The target is a bacterial HicB-like antitoxin domain-containing protein.

Target sequence: MKHYHINIFYSQEDEGYIADIPDLKYCSGFGLTEEEALQEVLKAKTAWLEAAEIEGKPIPEPRYKPVIYQIAS

Starting antibody Fv, with heavy chain (HC) and light chain (LC) each numbered sequentially: VH: QVQLVQSGAEVKKPGASVKVSCKASGYTGTSYDIHWVRQAPGQGLEWMGYIIFGEGLTSYHQNFKDRVTMTRDTSISTAYMELSRLRSDDTAVYYCAREDYSDGVPNGFDIWGQGTTVTVSS VL: DIVMSQSPSSLSASVGDRVTITCKSSQSLYFSRYDKNFLAWYQQKPGKSPKLLIYWASTRASGVPDRFSGSGSGTDFTLTISSLQPEDFATYYCQQHKVGATFGQGTKLEIK

Predicted starting complex, target first:
Amino acid sequence: MKHYHINIFYSQEDEGYIADIPDLKYCSGFGLTEEEALQEVLKAKTAWLEAAEIEGKPIPEPRYKPVIYQIAS
Amino acid sequence: QVQLVQSGAEVKKPGASVKVSCKASGYTGTSYDIHWVRQAPGQGLEWMGYIIFGEGLTSYHQNFKDRVTMTRDTSISTAYMELSRLRSDDTAVYYCAREDYSDGVPNGFDIWGQGTTVTVSS
Amino acid sequence: DIVMSQSPSSLSASVGDRVTITCKSSQSLYFSRYDKNFLAWYQQKPGKSPKLLIYWASTRASGVPDRFSGSGSGTDFTLTISSLQPEDFATYYCQQHKVGATFGQGTKLEIK
């Protein structure tokens, strides 16, 4: 089983939370809460991987690594 | 083609529970969602929640969160919706519906079950 | 919840007429990641299950006649039937599916 990184953040443009899987192109979820966005991106991941299998497309390796910055006051 | 066939009509007393089944046929994957929508007599459509058929994860509308349980049995391609502590205003037709995907993007409820009438009366 | 409001709640029209039904949402149905508006339209005849007509605001579902069209973005959406047929007299619902789902209250289209 591959373990993909998930980013969750608030989007002013979309007026809610976005969950992205950076290693999977166009794999995102939306919610009014972080939990809703996570549920939606997990749905999207399952559908994305199933479509890739059916179409014979390669499954990307989970290579994304977040960078953490400490912001000075 | 893809069909959703629901269990038959139910008559219940207040305080009881009802469990409606929704059997899928003609679809071989498991990456679809089964949504439950009800319609009281003369009223509009009211969304209750969904289950991800392959994963078993659920999301419930806040109005039903305390009383609804959605489950599935992948071996017989069947989803279930159980509503407990029934009240007279739970009288409605209950539909299951599939949300399909195109390139991983949801594209509406494309297949609906025939509906299950649940009548709650004393 | 995202609230959906339809207008009008009912209308009468004749075969051959052009009809428009509007739908407003309490917040944007646009999702930037997919560049789509998550707005669908359904048709329902008495005693029958709803039938999907339009998804992503303007994409016709498979098998739906091209006299049905959808338009709009953000919070304002329209369903148009360009030339009514006898089988088009029904109740029409808009639906957001960006956050769970919410249906409009319905628009009953009756024969004049």
């Amino acid at each position: 089983m591959k373990h993909y990184h998930i980013n969750i953040f608030y989007s002013q443009e979309d007026e809610g939370y976005i969950a992205d899987i950076p290693d999977l192109k166009y794999c995102s979820g939306f919610g009014l809460t972080e939990e809703e966005a996570l549920q939606e991106v997990l749905k999207a991941k399952t559908a994305w991987l199933e479509a890739a299998e059916i179409e014979g497309k390669p499954i990307p390796e989970p290579r994304y690594k977040p960078v953490i910055y400490q912001i000075a006051s | 083609q893809v069909q959703l066939v629901q269990s038959g009509a139910e008559v219940k007393k207040p305080g009881a529970s009802v469990k409606v089944s929704c059997k899928a046929s003609g679809y071989t994957g498991t990456s679809y969602d089964i949504h439950w929508v009800r319609q009281a007599p003369g009223q509009g459509l009211e969304w209750m929640g969904y289950i991800i058929f392959g994963e078993g994860l659920t999301s419930y509308h806040q109005n039903f969160k305390d009383r609804v349980t959605m489950t599935r049995d992948t071996s017989i391609s069947t989803a279930y919706m159980e509503l407990s502590r029934l009240r007279s205003d739970d009288t409605a037709v209950y539909y299951c519906a599939r949300e399909d995907y195109s390139d991983g993007v949801p594209n509406g409820f494309d297949i609906w079950g025939q509906g299950t009438t649940v009548t709650v009366s004393s | 919840d995202i609230v959906m409001s339809q207008s009008p709640s009912s209308l009468s029209a004749s075969v051959g007429d052009r009809v428009t039904i509007t739908c407003k949402s309490s917040q944007s149905l646009y999702f930037s990641r997919y560049d789509k508006n998550f707005l669908a339209w359904y048709q329902q005849k008495p005693g029958k299950s709803p039938k999907l007509l339009i998804y992503w605001a303007s994409t016709r579902a498979s098998g739906v006649p091209d006299r049905f069209s959808g338009s709009g973005s953000g919070t304002d959406f329209t369903l148009t039937i360009s030339s009514l047929q006898p089988e088009d007299f029904a109740t029409y619902y808009c639906q957001q599916h960006k956050v769970g789902a919410t249906f409009g209250q319905g628009t009953k289209l009756e024969i004049k």

All structures and outcomes here are computed predictions, not measurements.

## Mutant 1

LC Arg33, in CDR-L1, lies against target Ile18, Asp20 and Ser28 and forms a salt bridge with Asp20. Should changing arginine 33 to histidine make binding worse than in the starting design, the first baseline?

Result: Yes, predicted binding is worse. The mutant cannot be placed confidently on the target. Histidine, shorter and mostly neutral, probably cannot maintain the salt bridge.

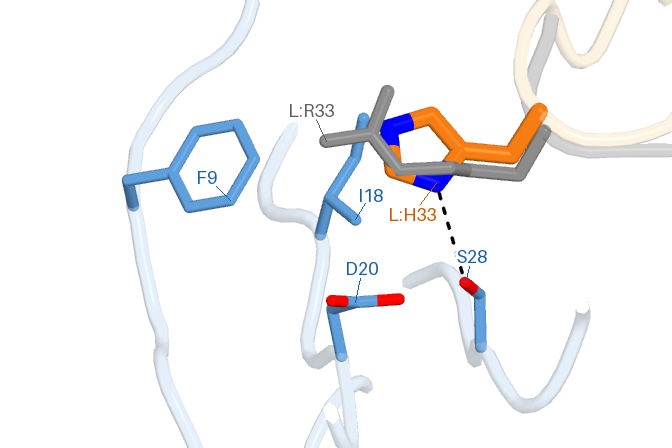
LC arginine 33 (old side chain, gray) to histidine (new, orange), with target Ile18, Asp20 and Ser28 (blue). Only one of the repeated predictions is pictured each time, with dashes for its possible hydrogen bonds; only those that persist from model to model count as bonds in the text.

## Mutant 2

HC Ser31 touches target Thr46 and Glu50, and HC Tyr101 meets Lys43 and Ala47. LC Phe31 covers target Asp14, Ile18 and Ser28 through Phe30, while LC Arg33 pairs with Asp20. Does combining HC serine 31 to glycine, HC tyrosine 101 to glutamine, LC phenylalanine 31 to tyrosine and LC arginine 33 to lysine reduce affinity?

Result: Yes, it reduces predicted affinity. No reliable structure emerges, and no single substitution can be blamed.

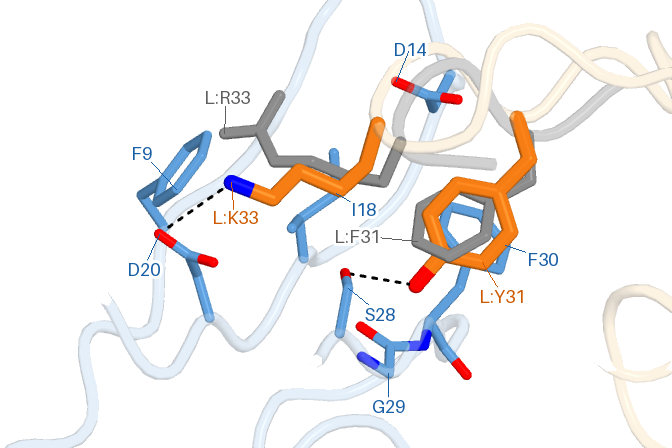
LC phenylalanine 31 to tyrosine and arginine 33 to lysine, with target Ile18, Asp20 and Phe30.

## Mutant 3

HC Glu55, in CDR-H2, hydrogen-bonds to target Thr46. Is binding preserved, improved or reduced after changing glutamate 55 to histidine?

Result: Preserved, by prediction, and the baseline stays. Histidine only grazes target Thr46, suggesting that the hydrogen bond contributes little.

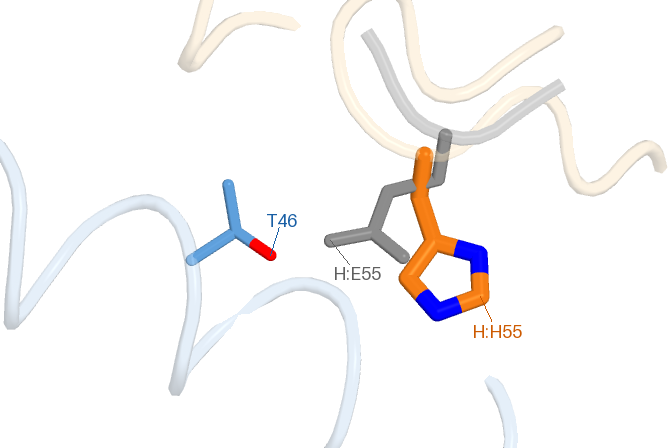
HC glutamate 55 to histidine, with target Thr46.

## Mutant 4

LC Lys98, in CDR-L3, rests on target Phe30 and hydrogen-bonds to the backbone of Asp14. Would you expect lysine 98 to valine to loosen the binder's hold?

Result: Yes, the modelled hold loosens greatly, and the binding geometry becomes uncertain. Short, branched valine has no side-chain hydrogen-bond donor and probably lacks the reach this position needs.

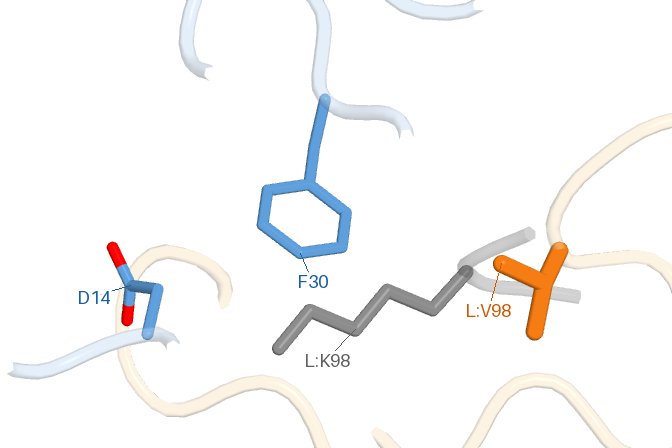
LC lysine 98 to valine, with target Asp14 and Phe30.

## Mutant 5

HC Glu55 and Tyr101 hydrogen-bond to target Thr46 and Lys43, while LC Arg33 and Lys98 engage target Asp20 and Asp14. Does a mutant with HC glutamate 55 to tyrosine, HC tyrosine 101 to aspartate, LC arginine 33 to lysine and LC lysine 98 to methionine outperform the baseline?

Result: No, it is predicted to underperform badly, with no dependable bound structure. Adding an acid and removing a base may suit this acidic target poorly, but the effects cannot be separated.

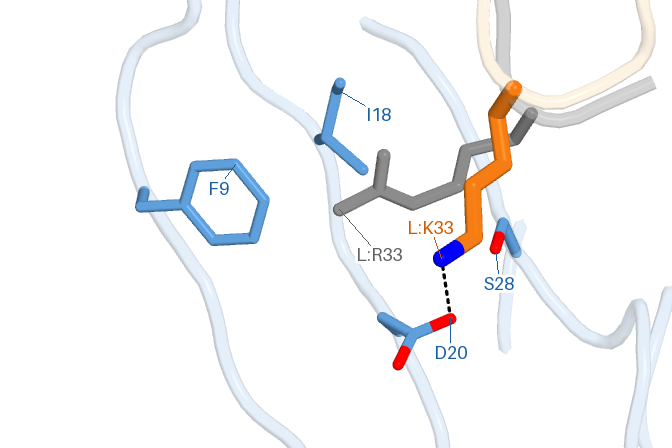
LC arginine 33 to lysine, with target Ile18, Asp20 and Ser28.

## Mutant 6

LC Arg33 still spans target Ile18 and Ser28 and pairs with Asp20. Should arginine 33 to tyrosine give worse binding than the baseline?

Result: Yes, far worse in the prediction, which leaves the new contacts unresolved. As with histidine, a ring seems a poor replacement for a positive charge facing target Asp20.

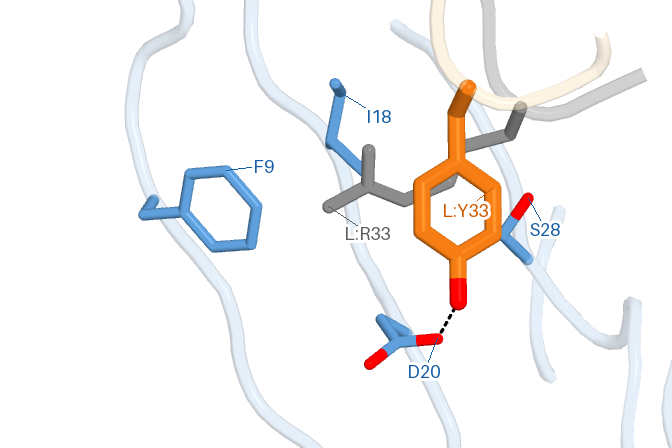
LC arginine 33 to tyrosine, with target Ile18, Asp20 and Ser28.

## Mutant 7

LC Tyr34, in CDR-L1, sits against target Tyr26 and Ser28 and hydrogen-bonds to the latter's backbone. Does tyrosine 34 to methionine reduce affinity?

Result: No, computed affinity is about the same, and the baseline keeps tyrosine. Methionine only brushes those two residues, so the contacts do not explain why it is tolerated.

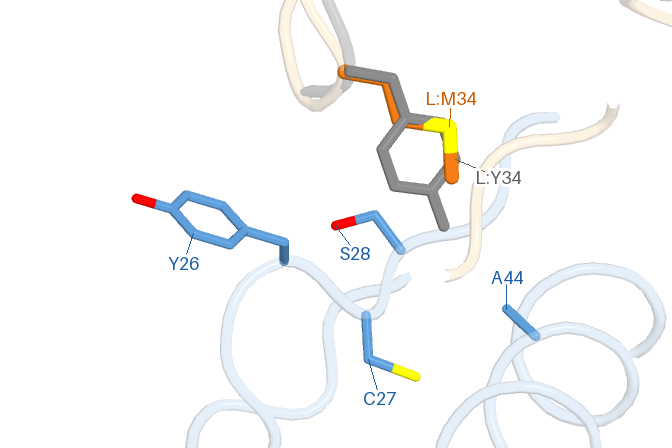
LC tyrosine 34 to methionine, with target Tyr26 and Ser28.

## Mutant 8

HC Thr58, in CDR-H2, hydrogen-bonds through its backbone to target Gln39. Is binding preserved, improved or reduced following threonine 58 to lysine?

Result: Predicted binding is preserved, and the substitution is not carried forward. The bond survives, presumably because it needs no particular side chain. Elsewhere, HC Ser31 loses its packing against target Thr46.

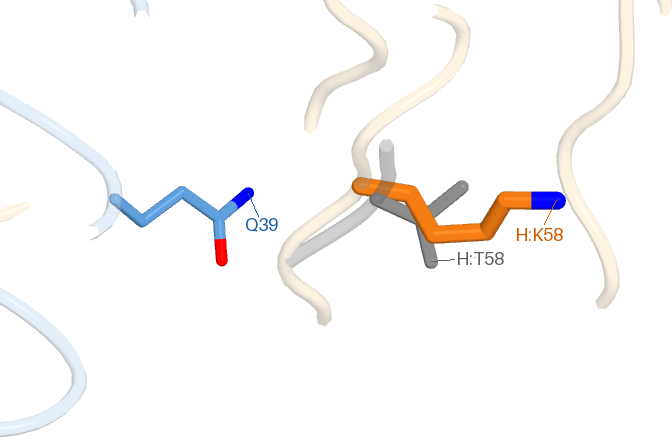
HC threonine 58 to lysine, with target Gln39.

## Mutant 9

HC Asp33, in CDR-H1, lies against target Lys43 and forms a salt bridge with it. Would you expect aspartate 33 to threonine to loosen the hold?

Result: No, the predicted hold tightens greatly, and this becomes the baseline. Threonine keeps the packing without the salt bridge, while HC Ile52 gains contact with target Thr46 and HC Leu57 with target Leu42. Since HC Glu99 already pairs with target Lys43, a second carboxylate may cost more to strip of water than it repays.

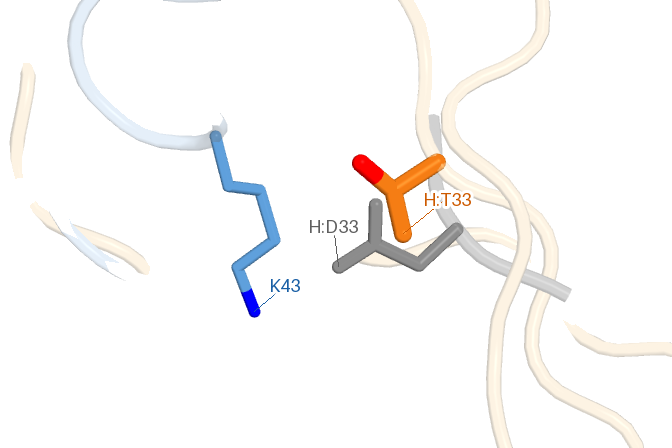
HC aspartate 33 to threonine, with target Lys43.

## Mutant 10

In the new baseline, LC Arg33 retains its contacts with target Ile18, Asp20 and Ser28. Does the arginine 33 to lysine mutant bind better?

Result: No, it is predicted to underperform. Lysine keeps the salt bridge to target Asp20 but no longer packs against that residue, while LC Ser32 gains contact with target Glu13. Charge alone appears insufficient; arginine's broad, flat guanidinium group probably fits better.

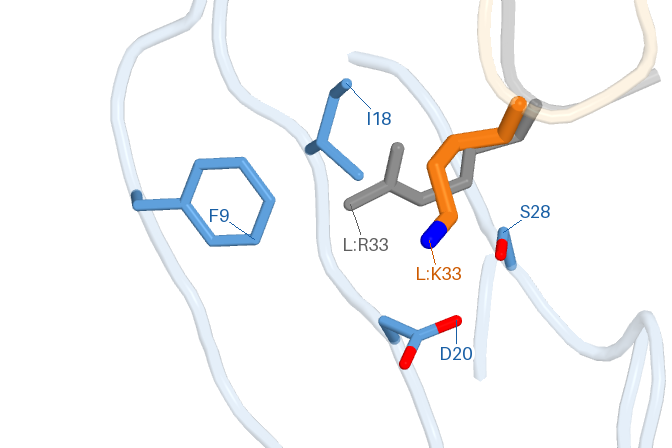
LC arginine 33 to lysine, with target Ile18, Asp20 and Ser28.

## Mutant 11

Along the target helix, HC Ser31 touches Thr46 and Glu50, HC Ile52 touches Lys43 and Thr46, and HC Glu55 bonds to Thr46. LC Phe38 makes no lasting target contact. Should HC serine 31 to glycine, isoleucine 52 to serine and glutamate 55 to tyrosine, plus LC phenylalanine 38 to tyrosine, worsen binding?

Result: No, predicted binding is better, and all four enter the baseline. HC Gly31 makes a backbone hydrogen bond to target Glu50, HC Ser52 touches Lys43, and HC Tyr55 lies on Leu42 and hydrogen-bonds to Lys45. LC Tyr38 still has no steady partner.

Elsewhere, HC Tyr50 and Gly104 gain hydrogen bonds to target Gln39 and Tyr26, and LC Ser32 meets Glu13. LC Arg33 loses its packing against target Asp20, and LC Lys98 its bond to Asp14. The ring and hydroxyl of HC Tyr55 may help, but no mutant isolates their contribution.

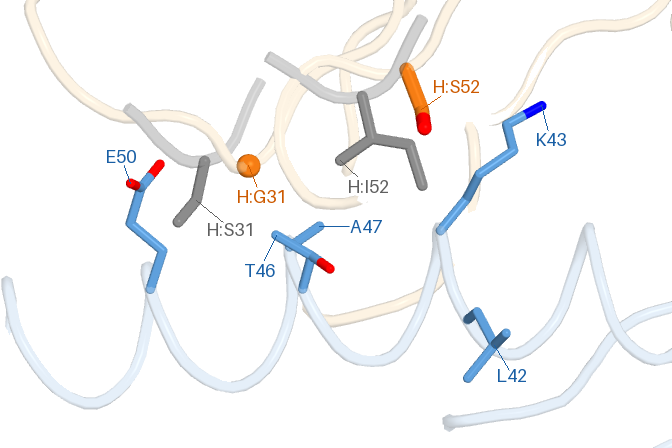
HC serine 31 to glycine and isoleucine 52 to serine, with target Lys43, Thr46 and Glu50.

## Mutant 12

HC Tyr27, in CDR-H1, now hydrogen-bonds to target Glu50. Does tyrosine 27 to asparagine reduce affinity?

Result: No, expected affinity is about unchanged, and tyrosine stays. Asparagine makes no stable contact, and the bond from HC Gly104 to target Tyr26 also disappears. The backbones of HC Thr30 and Gly31 may hold target Glu50 well enough alone.

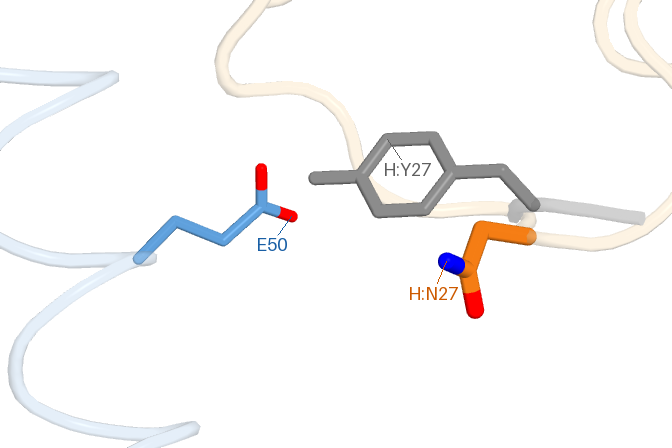
HC tyrosine 27 to asparagine, with target Glu50.

## Mutant 13

HC Thr33 and Tyr50 touch target Lys43, with Tyr50 also bonding to Gln39 and Glu40. HC Tyr101 rests on target Ala47, and LC Tyr30 skims Glu13 and Asp14. Does combining HC threonine 33 to aspartate, tyrosine 50 to tryptophan and tyrosine 101 to methionine with LC tyrosine 30 to arginine outperform the baseline?

Result: No, modelled binding is far worse. New salt bridges link HC Asp33, LC Arg30 and LC Lys98 to target Lys43, Glu13 and Asp14, respectively, and HC Met101 lies along the helix. However, HC Trp50 lacks tyrosine's hydrogen bonds, and HC Glu99 loses its bridge to target Lys43. These and other losses may outweigh the gains, and aspartate has already fared much worse than threonine at HC position 33.

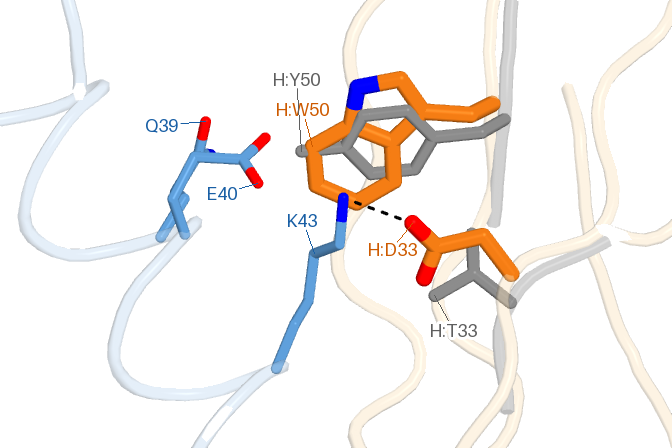
HC tyrosine 50 to tryptophan and threonine 33 to aspartate, with target Gln39, Glu40 and Lys43.

## Mutant 14

HC Tyr50 and Ser52 both touch target Lys43, LC Phe31 covers the target strands around Ile18, and LC Ser32 hydrogen-bonds to Asp14. Is binding preserved, improved or reduced following HC tyrosine 50 to aspartate, HC serine 52 to lysine, LC phenylalanine 31 to asparagine and LC serine 32 to arginine?

Result: Greatly reduced in the prediction, with no trustworthy placement. Removing an aromatic contact from each chain is a plausible cause, though any of the four substitutions could contribute.

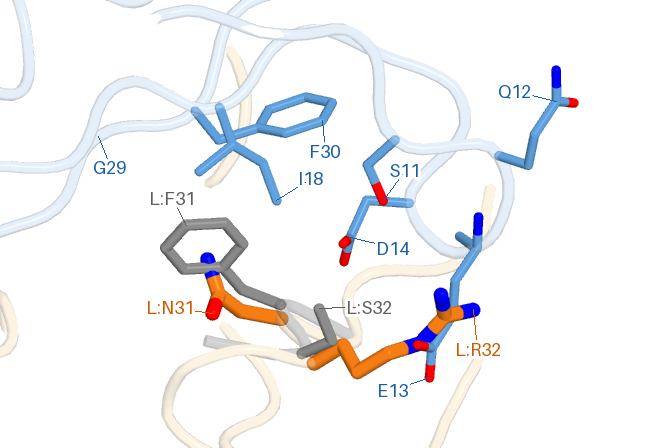
LC phenylalanine 31 to asparagine and serine 32 to arginine, overlaid on the baseline's pose, with target Glu13, Asp14, Ile18 and Phe30.

## Mutant 15

HC Thr33 sits against target Lys43. Would you expect threonine 33 to tryptophan to loosen the hold?

Result: Yes, the computed hold loosens greatly. Tryptophan reaches target Leu42 and Lys43, but HC Ser52, Leu57 and Gly104 lose contacts with target Lys43, Gln39 and Tyr26, respectively. The bulky ring probably pushes its neighbours out of place.

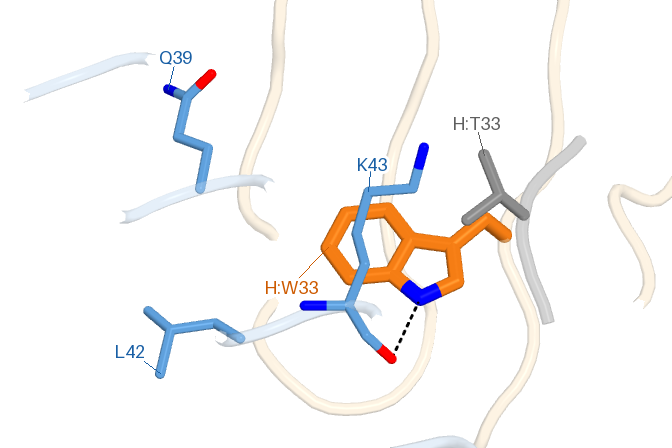
HC threonine 33 to tryptophan, with target Gln39, Leu42 and Lys43.

## Mutant 16

HC Thr33 and Glu99 engage target Lys43, HC Ser59 grazes Gln39, and LC Tyr34 bonds to the target backbone at Tyr26 and Ser28. Does a mutant with HC threonine 33 to glutamine, serine 59 to threonine and glutamate 99 to tryptophan, plus LC tyrosine 34 to isoleucine, outperform the baseline?

Result: No, it is predicted to fall far short. HC Gln33 and Thr59 keep similar contacts, but HC Trp99 has no steady partner and LC Ile34 only touches target Ser28. HC Tyr50, Tyr55 and Leu57 also lose helix contacts. The missing salt bridge to target Lys43 may matter, although its effect is not isolated.

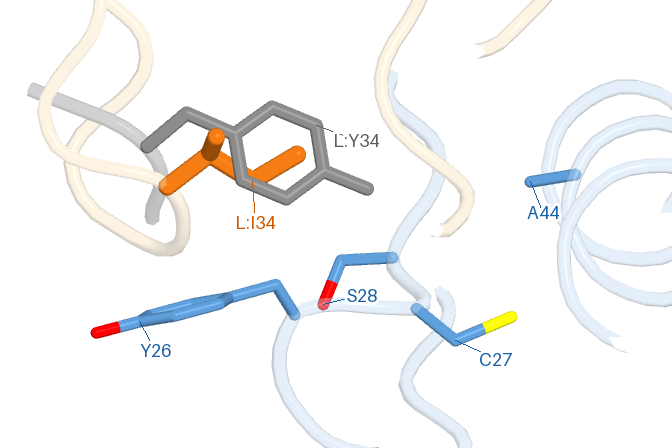
LC tyrosine 34 to isoleucine, with target Tyr26 and Ser28.

## What does this target want from a binder?

The best design is mutant 11, predicted to bind far better than the start, with a confidently modelled interface. It carries HC Gly31, Thr33, Ser52 and Tyr55, and LC Tyr38.

Final sequence: VH: QVQLVQSGAEVKKPGASVKVSCKASGYTGTGYTIHWVRQAPGQGLEWMGYISFGYGLTSYHQNFKDRVTMTRDTSISTAYMELSRLRSDDTAVYYCAREDYSDGVPNGFDIWGQGTTVTVSS VL: DIVMSQSPSSLSASVGDRVTITCKSSQSLYFSRYDKNYLAWYQQKPGKSPKLLIYWASTRASGVPDRFSGSGSGTDFTLTISSLQPEDFATYYCQQHKVGATFGQGTKLEIK

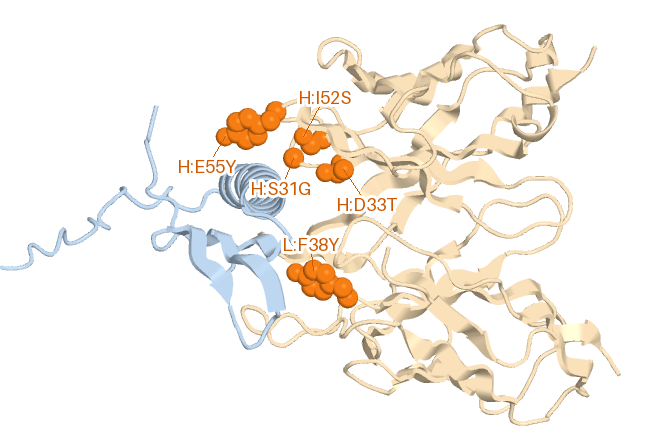
The final complex, with the target pale blue, the binder pale orange and side chains that differ from the start as orange spheres.

Against the target helix, the predictions favor small, neutral threonine at HC position 33, with HC Glu99 supplying the charge partner for target Lys43. The best model also has HC Tyr50 bonding to target Gln39 and Glu40, and HC Tyr55 and Leu57 covering Leu42, though their individual worth is untested.

Across the target's strands and loops, the predictions favor LC Arg33 opposite Asp20 and the long LC Lys98 beside Phe30. LC Phe31 and Val99 supply hydrophobic packing, and LC Ser32 bonds to target Asp14.

HC positions 27 and 58 and LC position 34 tolerate the single substitutions tried, without gain. The predictions argue against aspartate or a bulky ring at HC position 33, replacing LC Arg33 even with lysine, shortening LC Lys98 to valine, and assuming that more salt bridges make a better interface.